# Minibinder variants against a Bacillota GAF domain-containing protein

The target is a GAF domain-containing protein from Bacillota.

Target sequence: MFQVVEYKGTKEENYLLLIKQLKALVEDEENRIANLSNASALLNQFLTDINWVGFYLLEKDELVLGPFQGLPACVRIPVGKGVCGTAARERKAIRVPDVEQFPGHIACDARSRSEIVLPLIADGELIGVLDIDSPLKDRFDETDEKYLQMFADVLAQYVK

Starting binder: QPPLNLAGLSFSEKLAVLRERAEGFAQNESEDIRAYHEETLEVVAEVEAMVAERGDNPDDRELLFAVIDVMGYVILLASKSWRYEQAKANQ

Computed backbone of the complex, before any changes:
């Protein structure tokens, strides 16, 4: 029975608590699928105005769909293609205010208008990416990017 | 255990709720959980002392981050306690 803490603070404060909840949820579980599944559920509960949140895991030269919340999605994305593939290639977060303006965007869900993708890196190795879509343009700002990357960094240690 | 609702509480009030929840795990602990429980209560006491020394000012960011750390300790303690009870029930 996972302990739920309700806290209403600033955006930064809420993210800091989210990251504490993530660590408590995943640190004593060894199964990467279980941990990625719970992480996607935690994010889906926490984030407003999103339509998809989940993971793609690196297998050789492509990203393969992992655990997620939302509608069925693209199963495989080549490294270097789309937002997810670009984040994997560059090993950096990619924040897209309007997906229709991103060259080579792979549209897995027609409702998505903005997207943020963050690499999962542990011990210098790319494990995959965290991908989040919103039906709103410009949903994700610098605060979201900062703390979602911190979330991904913590998670990466428990899913390698 | 019911959710912890800390919304609208002062730092002193949040710490009182967190201490009460942490103290509630003492009766059913393994040795490993007992050690973590003791550490949790030490951290609670340290942060209570910080509030007493600095005043319960909601704009004090150092106190805020310290209280968030206590929340993390209590969340992890609850998770460890739950896992122990699941393992015991499966024997």
């Amino acid at each position: 029975m996972f302990q739920v803490v309700e806290y209403k603070g600033t955006k930064e404060e809420n993210y800091l608590l989210l990251i504490k909840q993530l660590k408590a949820l995943v640190e004593d579980e060894e199964n990467r699928i279980a941990n990625l599944s719970n992480a996607s559920a935690l994010l889906n509960q926490f984030l407003t105005d999103i339509n998809w949140v989940g993971f793609y895991l690196l297998e050789k030269d492509e990203l393969v769909l992992g655990p997620f919340q939302g509608l069925p999605a693209c199963v495989r994305i080549p490294v270097g293609k789309g937002v997810c593939g670009t984040a994997a290639r560059e090993r950096k977060a990619i924040r897209v205010p309007d997906v229709e303006q991103f060259p080579g965007h792979i549209a897995c869900d027609a409702r998505s208008r903005s997207e943020i993708v963050l690499p999962l890196i542990a011990d210098g190795e790319l494990i995959g990416v965290l991908d989040i879509d919103s039906p709103l343009k410009d949903r994700f700002d610098e605060t979201d990017e900062k703390y979602l990357q911190m979330f991904a960094d913590v998670l990466a240690q428990y899913v390698k | 255990q019911p959710p912890l609702n800390l919304a609208g509480l002062s730092f002193s009030e949040k710490l009182a709720v967190l201490r009460e929840r942490a103290e509630g795990f003492a009766q059913n602990e393994s040795e490993d959980i007992r050690a973590y429980h003791e550490e949790t209560l030490e951290v609670v006491a340290e942060v209570e002392a910080m509030v007493a020394e600095r005043g319960d000012n909601p704009d004090d960011r150092e106190l805020l981050f310290a209280v968030i750390d206590v929340m993390g300790y209590v969340i992890l303690l609850a998770s460890k306690s739950w896992r122990y009870e699941q393992a015991k029930a499966n024997q």

All structures and binding effects described here are computed, and none has been measured.

## D to W at position 69, G to Y at position 72

With these two replacements in binder helix 3, the candidate ranks lower than the starting design, which remains the reference, the best design so far. Binder D69 forms a salt bridge with target K20, while G72 only grazes that lysine. The candidate cannot be placed reliably on the target. Losing the charge and adding two large rings are both plausible causes.

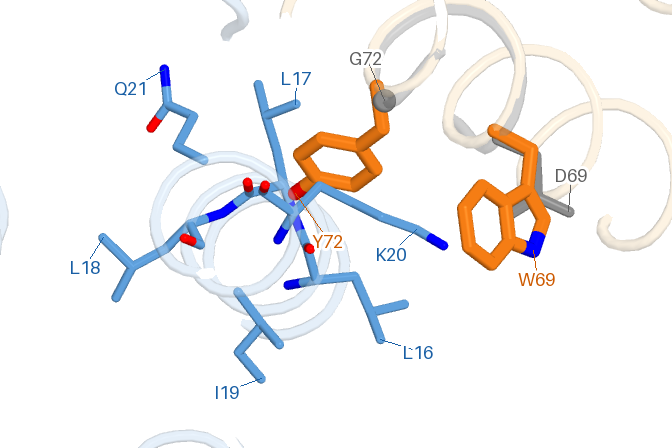
G to Y at position 72 and D to W at position 69, laid onto the reference pose, with old side chains gray, new ones orange and target residues L16 to Q21 blue. Only one of the repeated predictions is pictured each time, with dashes for its possible hydrogen bonds; a bond that most other predictions lack is treated as absent in the text.

## N to D at position 5

This replacement in the binder's N-terminal loop has a positive predicted effect, and the candidate becomes the reference. Either side chain makes only marginal contact with target E6, so local contacts do not explain the gain. Elsewhere, binder P3, M71 and A78 gain contacts with target Q3, V5 and V4 respectively, while others are lost, including binder W82 against target M1.

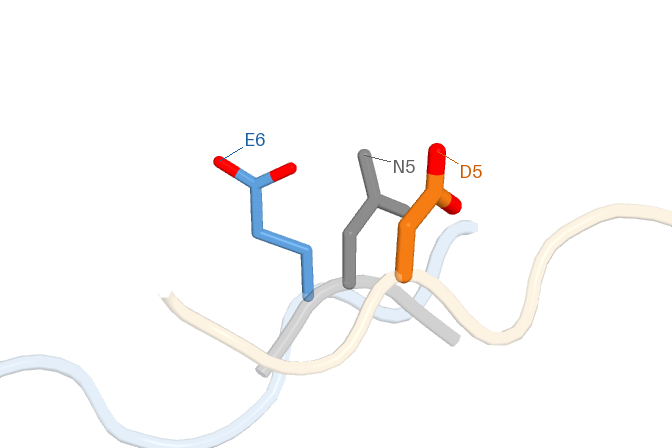
N to D at position 5, beside target E6.

## P to V at position 3, R to P at position 21, I to V at position 68

The candidate scores below the reference and is set aside. The pose shifts: binder position 3 moves from target Q3 and V5 to E6 and K8, and binder L4 loses its backbone hydrogen bond with target V4. Binder V68 keeps its contacts with target E13 and L16 and adds L17. Proline may also distort binder helix 1, but the three effects cannot be separated.

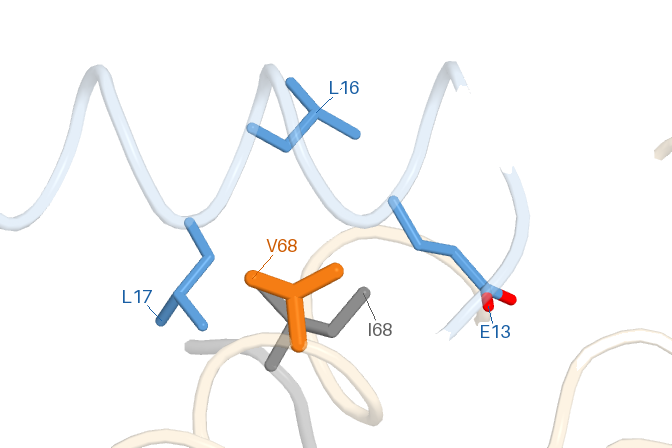
I to V at position 68, with target E13, L16 and L17.

## L to F at position 6, D to E at position 69

This pair is predicted to bind worse, so the reference stands. Binder L6 rests against target V5 and shares a backbone hydrogen bond with target E6, whereas F6 lies against target Y7. The backbone bond from binder L4 to target V4 also disappears. Since binder E69 retains the salt bridge with target K20, disturbed loop pairing seems the likelier cause.

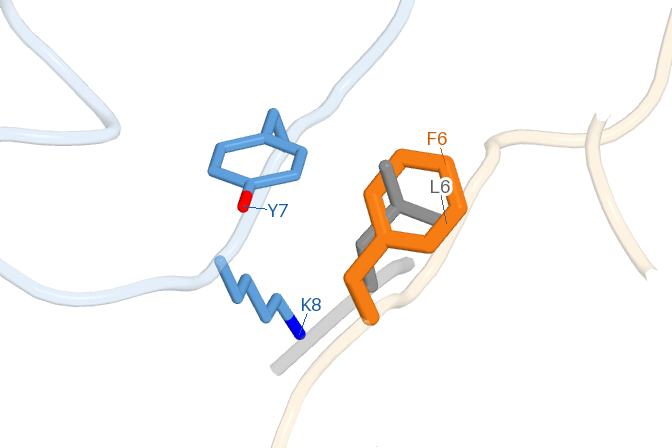
L to F at position 6 near target Y7 and K8, with the old binder laid onto the new pose.

## M to P at position 71, L to K at position 76

The candidate is far inferior by the score, and neither replacement is kept. In the reference, binder M71 contacts target V5, Y7 and L17, and binder L76 lies against target A24 and E27. No dependable pose emerges for the candidate. Proline lacks the backbone NH that a helix needs and may disrupt helix 3, though the new charge could also be responsible.

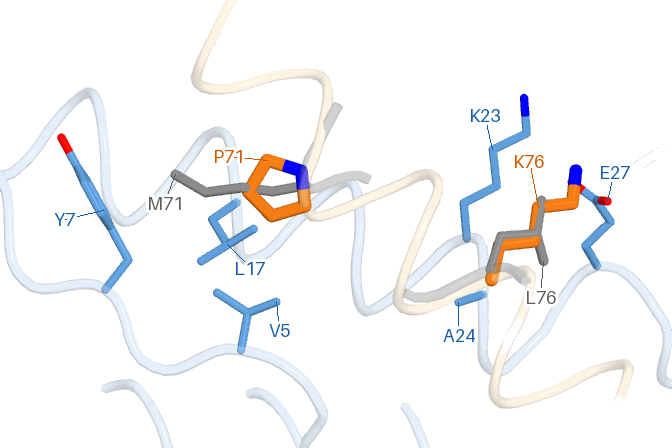
M to P at position 71 and L to K at position 76, laid onto the reference pose, with target V5, Y7, L17, K23, A24 and E27.

## L to K at position 76

On its own, this replacement ranks far lower and is dropped. Again the complex cannot be modelled with confidence, so lysine is enough to cause a large loss in this background, even without proline. It may serve less well than leucine against target A24 and E27, but without a trustworthy pose the mechanism stays open.

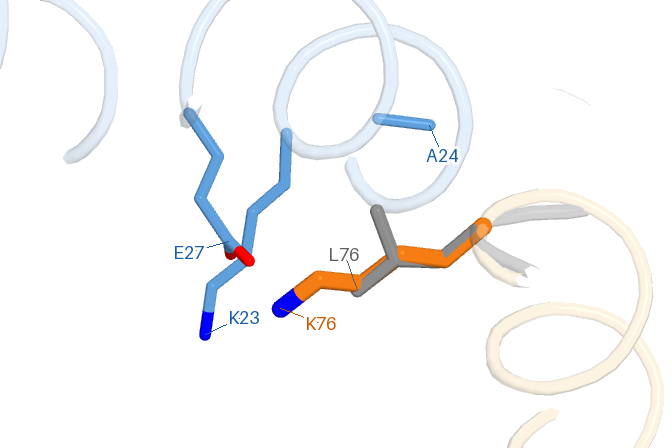
L to K at position 76, laid onto the reference pose, near target K23, A24 and E27.

## D to N at position 5, M to A at position 71, S to V at position 79

Together these score far above the reference, and all three are carried forward. Binder S79 donates a hydrogen bond to the backbone of target A24, and V79 exchanges it for nonpolar contact with the same residue. Binder A71 gives up most of methionine's contacts and only brushes target L17, which binder I68 now reaches.

The restored binder N5 stays peripheral, while binder L4 and A7 gain contacts with target V5 and K8 respectively. A smaller residue at 71 and a more hydrophobic one at 79 may seat the helix better, but no single replacement can take the credit.

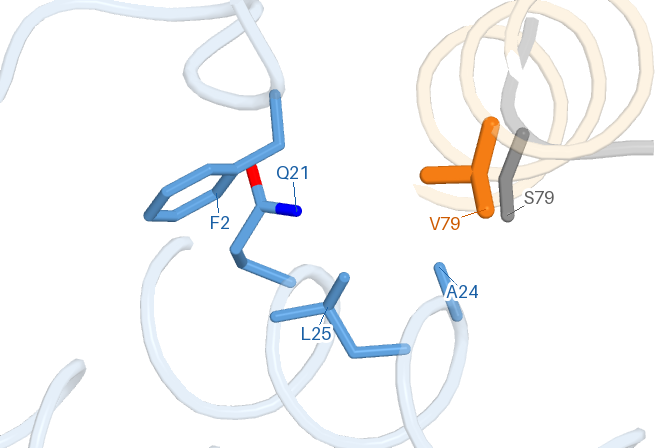
S to V at position 79, with target F2, Q21, A24 and L25.

## L to F at position 6, E to R at position 85

The predicted effect is neutral, and the reference is unchanged. Binder F6 reaches target V5 and L17, where L6 only skims V5, yet the added contact brings no clear advantage. Binder position 85 has no lasting contact with the target, whichever charge it carries.

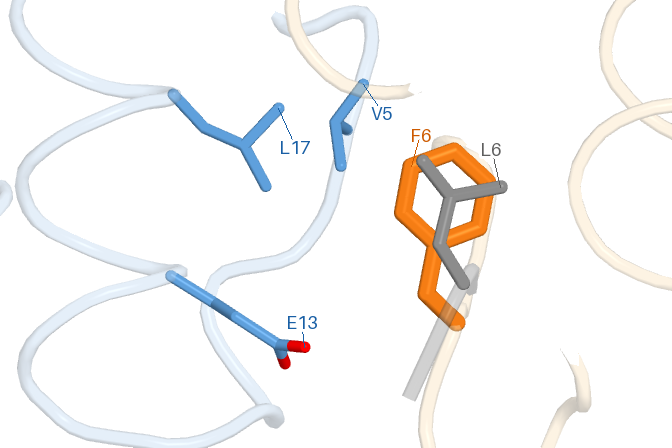
L to F at position 6, with target V5, E13 and L17.

## P to R at position 3, L to K at position 76

This candidate is superior by the score and becomes the reference. Binder R3 lies along target Q3, V4 and E6, where P3 meets V5 and E6. Binder K76 preserves leucine's contacts with target A24 and E27 and adds salt bridges to E27 and D28, while binder K80 loses its own bridge to target D28.

Lysine's chemistry suits this site, offering a nonpolar stem to the alanine and a positive tip to the acids. Its earlier large loss suggests that it depends on its surroundings, which now differ at binder positions 3, 5, 71 and 79.

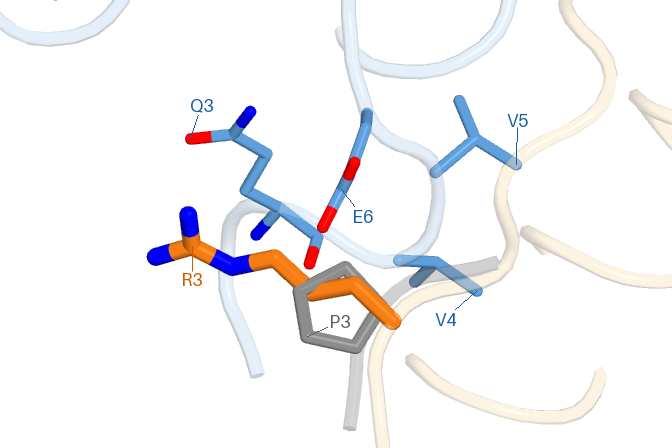
P to R at position 3, with target Q3, V4, V5 and E6.

## R to H at position 61, I to W at position 75, R to M at position 83

The predicted effect is strongly negative, and the reference holds. All three positions engage the target: binder R61 forms a salt bridge with target E12, binder I75 fits against target V4, V5 and Q21, and binder R83 hydrogen-bonds to the backbone of target L25. The candidate's placement is uncertain. Tryptophan may be too large for its site, and losing either arginine may also matter.

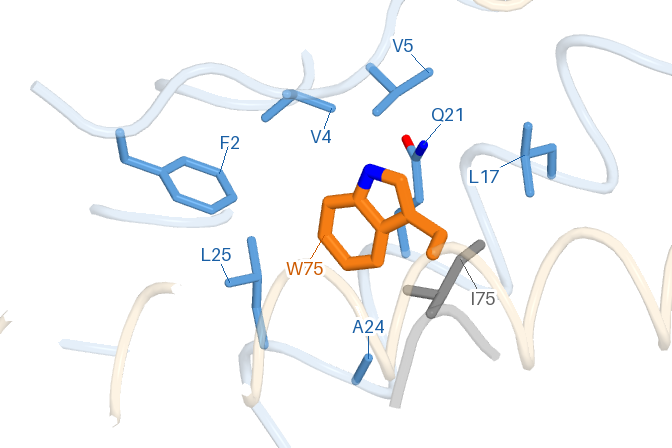
I to W at position 75, among target F2, V4, V5, L17, Q21, A24 and L25.

## D to H at position 69

The candidate is predicted to bind far worse, so D69 stays. Its salt bridge with target K20 gives way to a glancing contact from histidine, and binder L4 and I75 lose contacts with target V5 and V4 respectively. Histidine is mostly uncharged at neutral pH, so this single replacement suggests that a negative charge opposite target K20 is important.

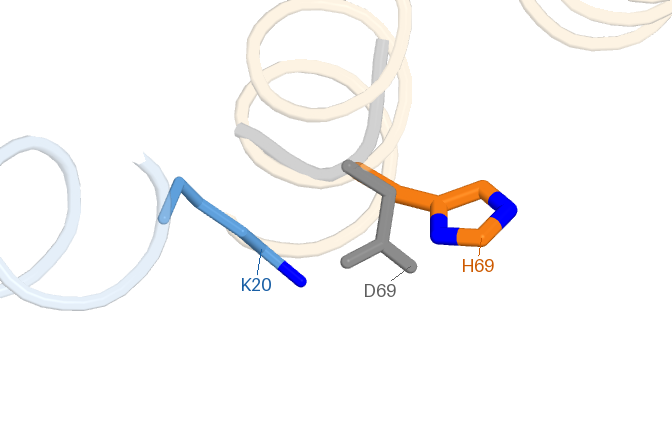
D to H at position 69, facing target K20.

## L to R at position 64, R to M at position 83

This pair ranks far lower and is not kept. Binder L64 makes hydrophobic contact with target L16, whereas R64 merely grazes target E13. Binder M83 cannot supply arginine's hydrogen bond to the backbone of target L25 and has little contact there. The salt bridge from binder R61 to target E12 goes too. Both ends of the helix's binding face appear weakened, with the share of each unknown.

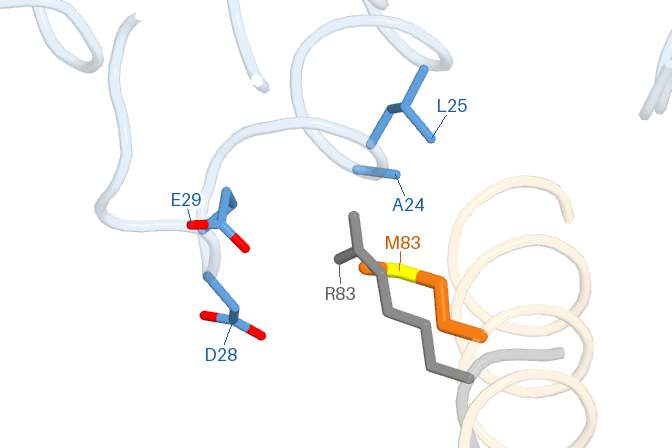
R to M at position 83, near target A24, L25, D28 and E29.

## A to W at position 71

Tryptophan scores far below alanine, which is retained. Binder W71 reaches target V5 and L17, making more contact than A71 does. However, binder I68 loses target L17, and binder L4 loses both its contact with target V5 and its backbone hydrogen bond with target V4. The ring probably displaces neighbouring interactions that are worth more than its own.

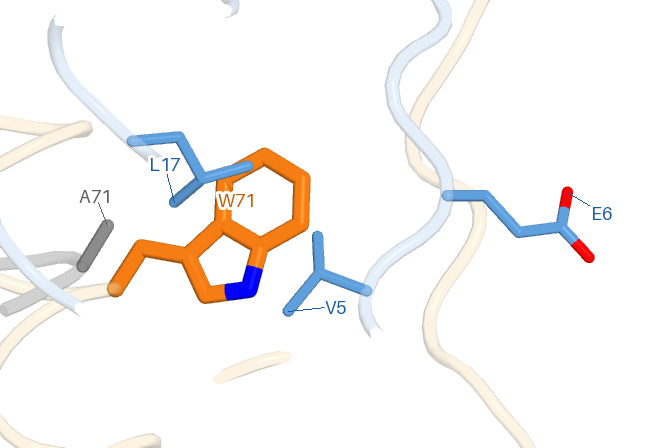
A to W at position 71, with target V5, E6 and L17.

## R to P at position 3, V to I at position 79

The candidate ranks about level with the reference and is not adopted. Binder P3 still contacts target Q3 and E6, with V5 in place of V4, and binder I79 covers target A24 and L25 as valine does. Unless the two replacements offset each other, K76 does not need arginine at position 3 in order to be tolerated.

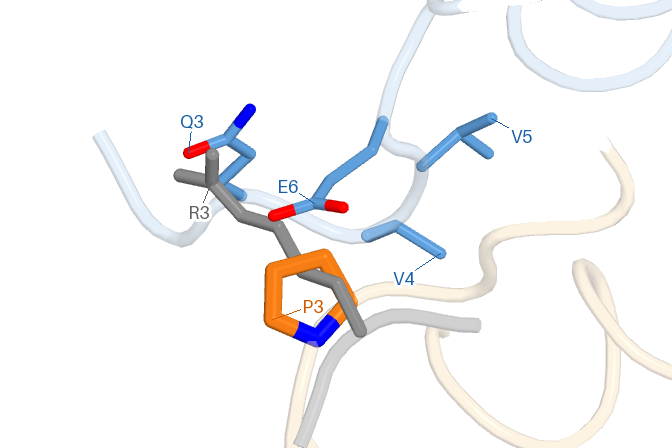
R to P at position 3, with target Q3, V4, V5 and E6.

## L to F at position 64, A to M at position 78, W to R at position 82

These three score about the same as the reference, which stays in place. Binder F64 keeps target L16 and extends to E12 and E13, while binder M78 keeps target V4. Binder R82 retains contact with target F2 and adds a hydrogen bond to the backbone of target M1. Each position holds on to its original partner, which may explain the tolerance.

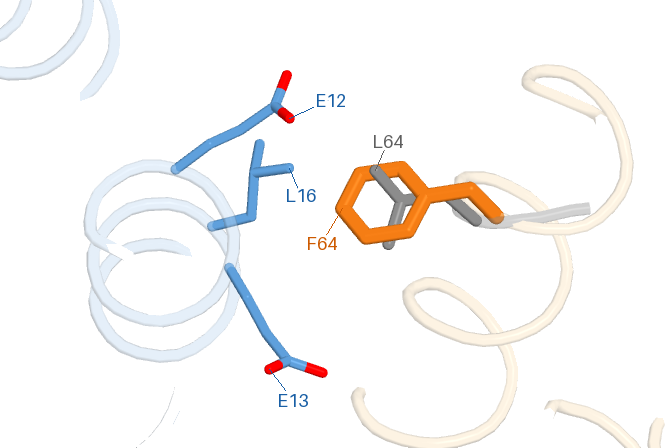
L to F at position 64, with target E12, E13 and L16.

## A to E at position 16

Predicted binding is essentially unchanged, and the replacement is left out. Position 16 lies in binder helix 1, where neither alanine nor glutamate makes persistent contact with the target, consistent with the neutral result.

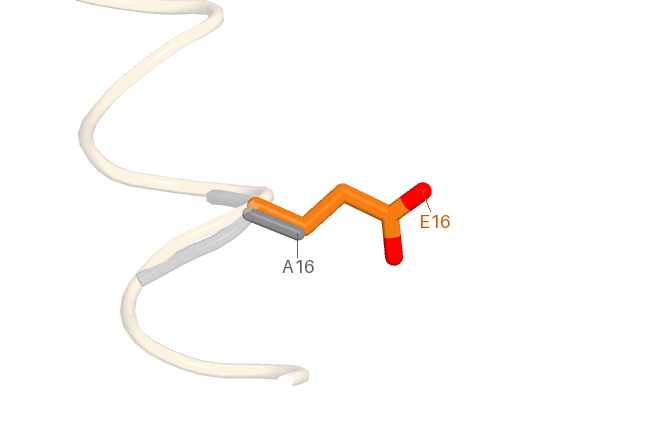
A to E at position 16, with no target residue close enough to be drawn.

## A to G at position 7, F to I at position 65, K to E at position 76

The candidate is far inferior by the score and does not replace the reference. Binder E76 still meets target A24, but loses the salt bridges to target E27 and D28 and puts a negative charge near E27. Binder G7 retains little of alanine's contact with target K8, and binder I65 little of phenylalanine's with target L16. Charge repulsion is a plausible cause, as is the lost packing.

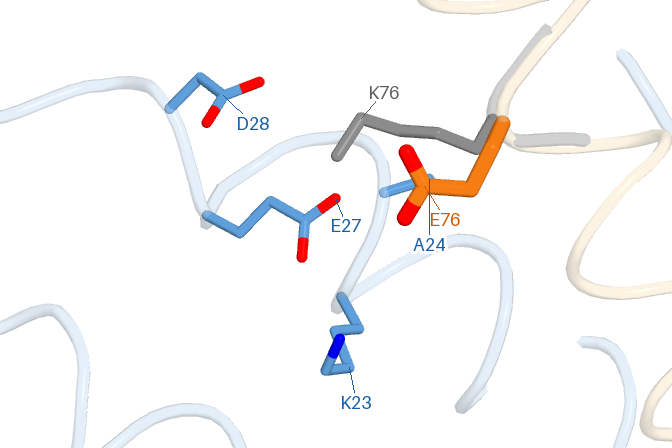
K to E at position 76, near target K23, A24, E27 and D28.

## The highest-ranking design

The best design overall is the candidate that introduces R3 and K76 together: QPRLNLAGLSFSEKLAVLRERAEGFAQNESEDIRAYHEETLEVVAEVEAMVAERGDNPDDRELLFAVIDVAGYVIKLAVKSWRYEQAKANQ

It ranks far higher than the start, and its interface is predicted with confidence. It differs by P to R at position 3, M to A at position 71, L to K at position 76 and S to V at position 79. Position 5 is back to its starting asparagine.

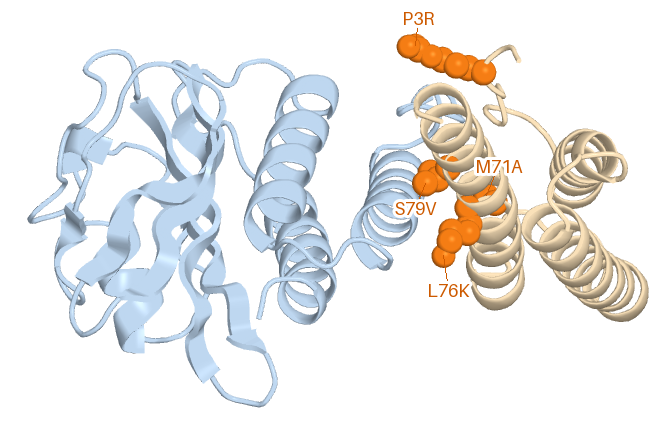
The whole final complex, with the target pale blue, the binder pale orange and the side chains that differ from the start as orange spheres.

## What this target wants from a binder

The predictions favor a binder whose N-terminal loop pairs with the target's, through backbone hydrogen bonds from binder L4 to target V4 and E6. Helix 3 supplies a nonpolar face: binder L64, F65 and I68 around target L16, binder I75 and A78 against target V4, and valine or isoleucine at binder position 79 against target A24 and L25. A small side chain at binder position 71 appears to leave room for this fit.

Around that face, the favored designs place an acid at binder position 69 opposite target K20, binder R61 opposite target E12, and binder R83 at the backbone of target L25. Binder K76 complements target E27 and D28, but is favored only in designs that also carry A71 and V79. Binder positions 3, 64, 78 and 82 accept some variation when their contacts survive.

The predictions argue most directly against removing the negative charge at binder position 69 and placing tryptophan at 71. On weaker evidence from combined replacements, they also disfavor an acid at 76, large rings at 72 or 75, arginine at 64, methionine at 83 and proline within the helices. Extra contact offers no predicted advantage when it costs the loop its backbone pairing.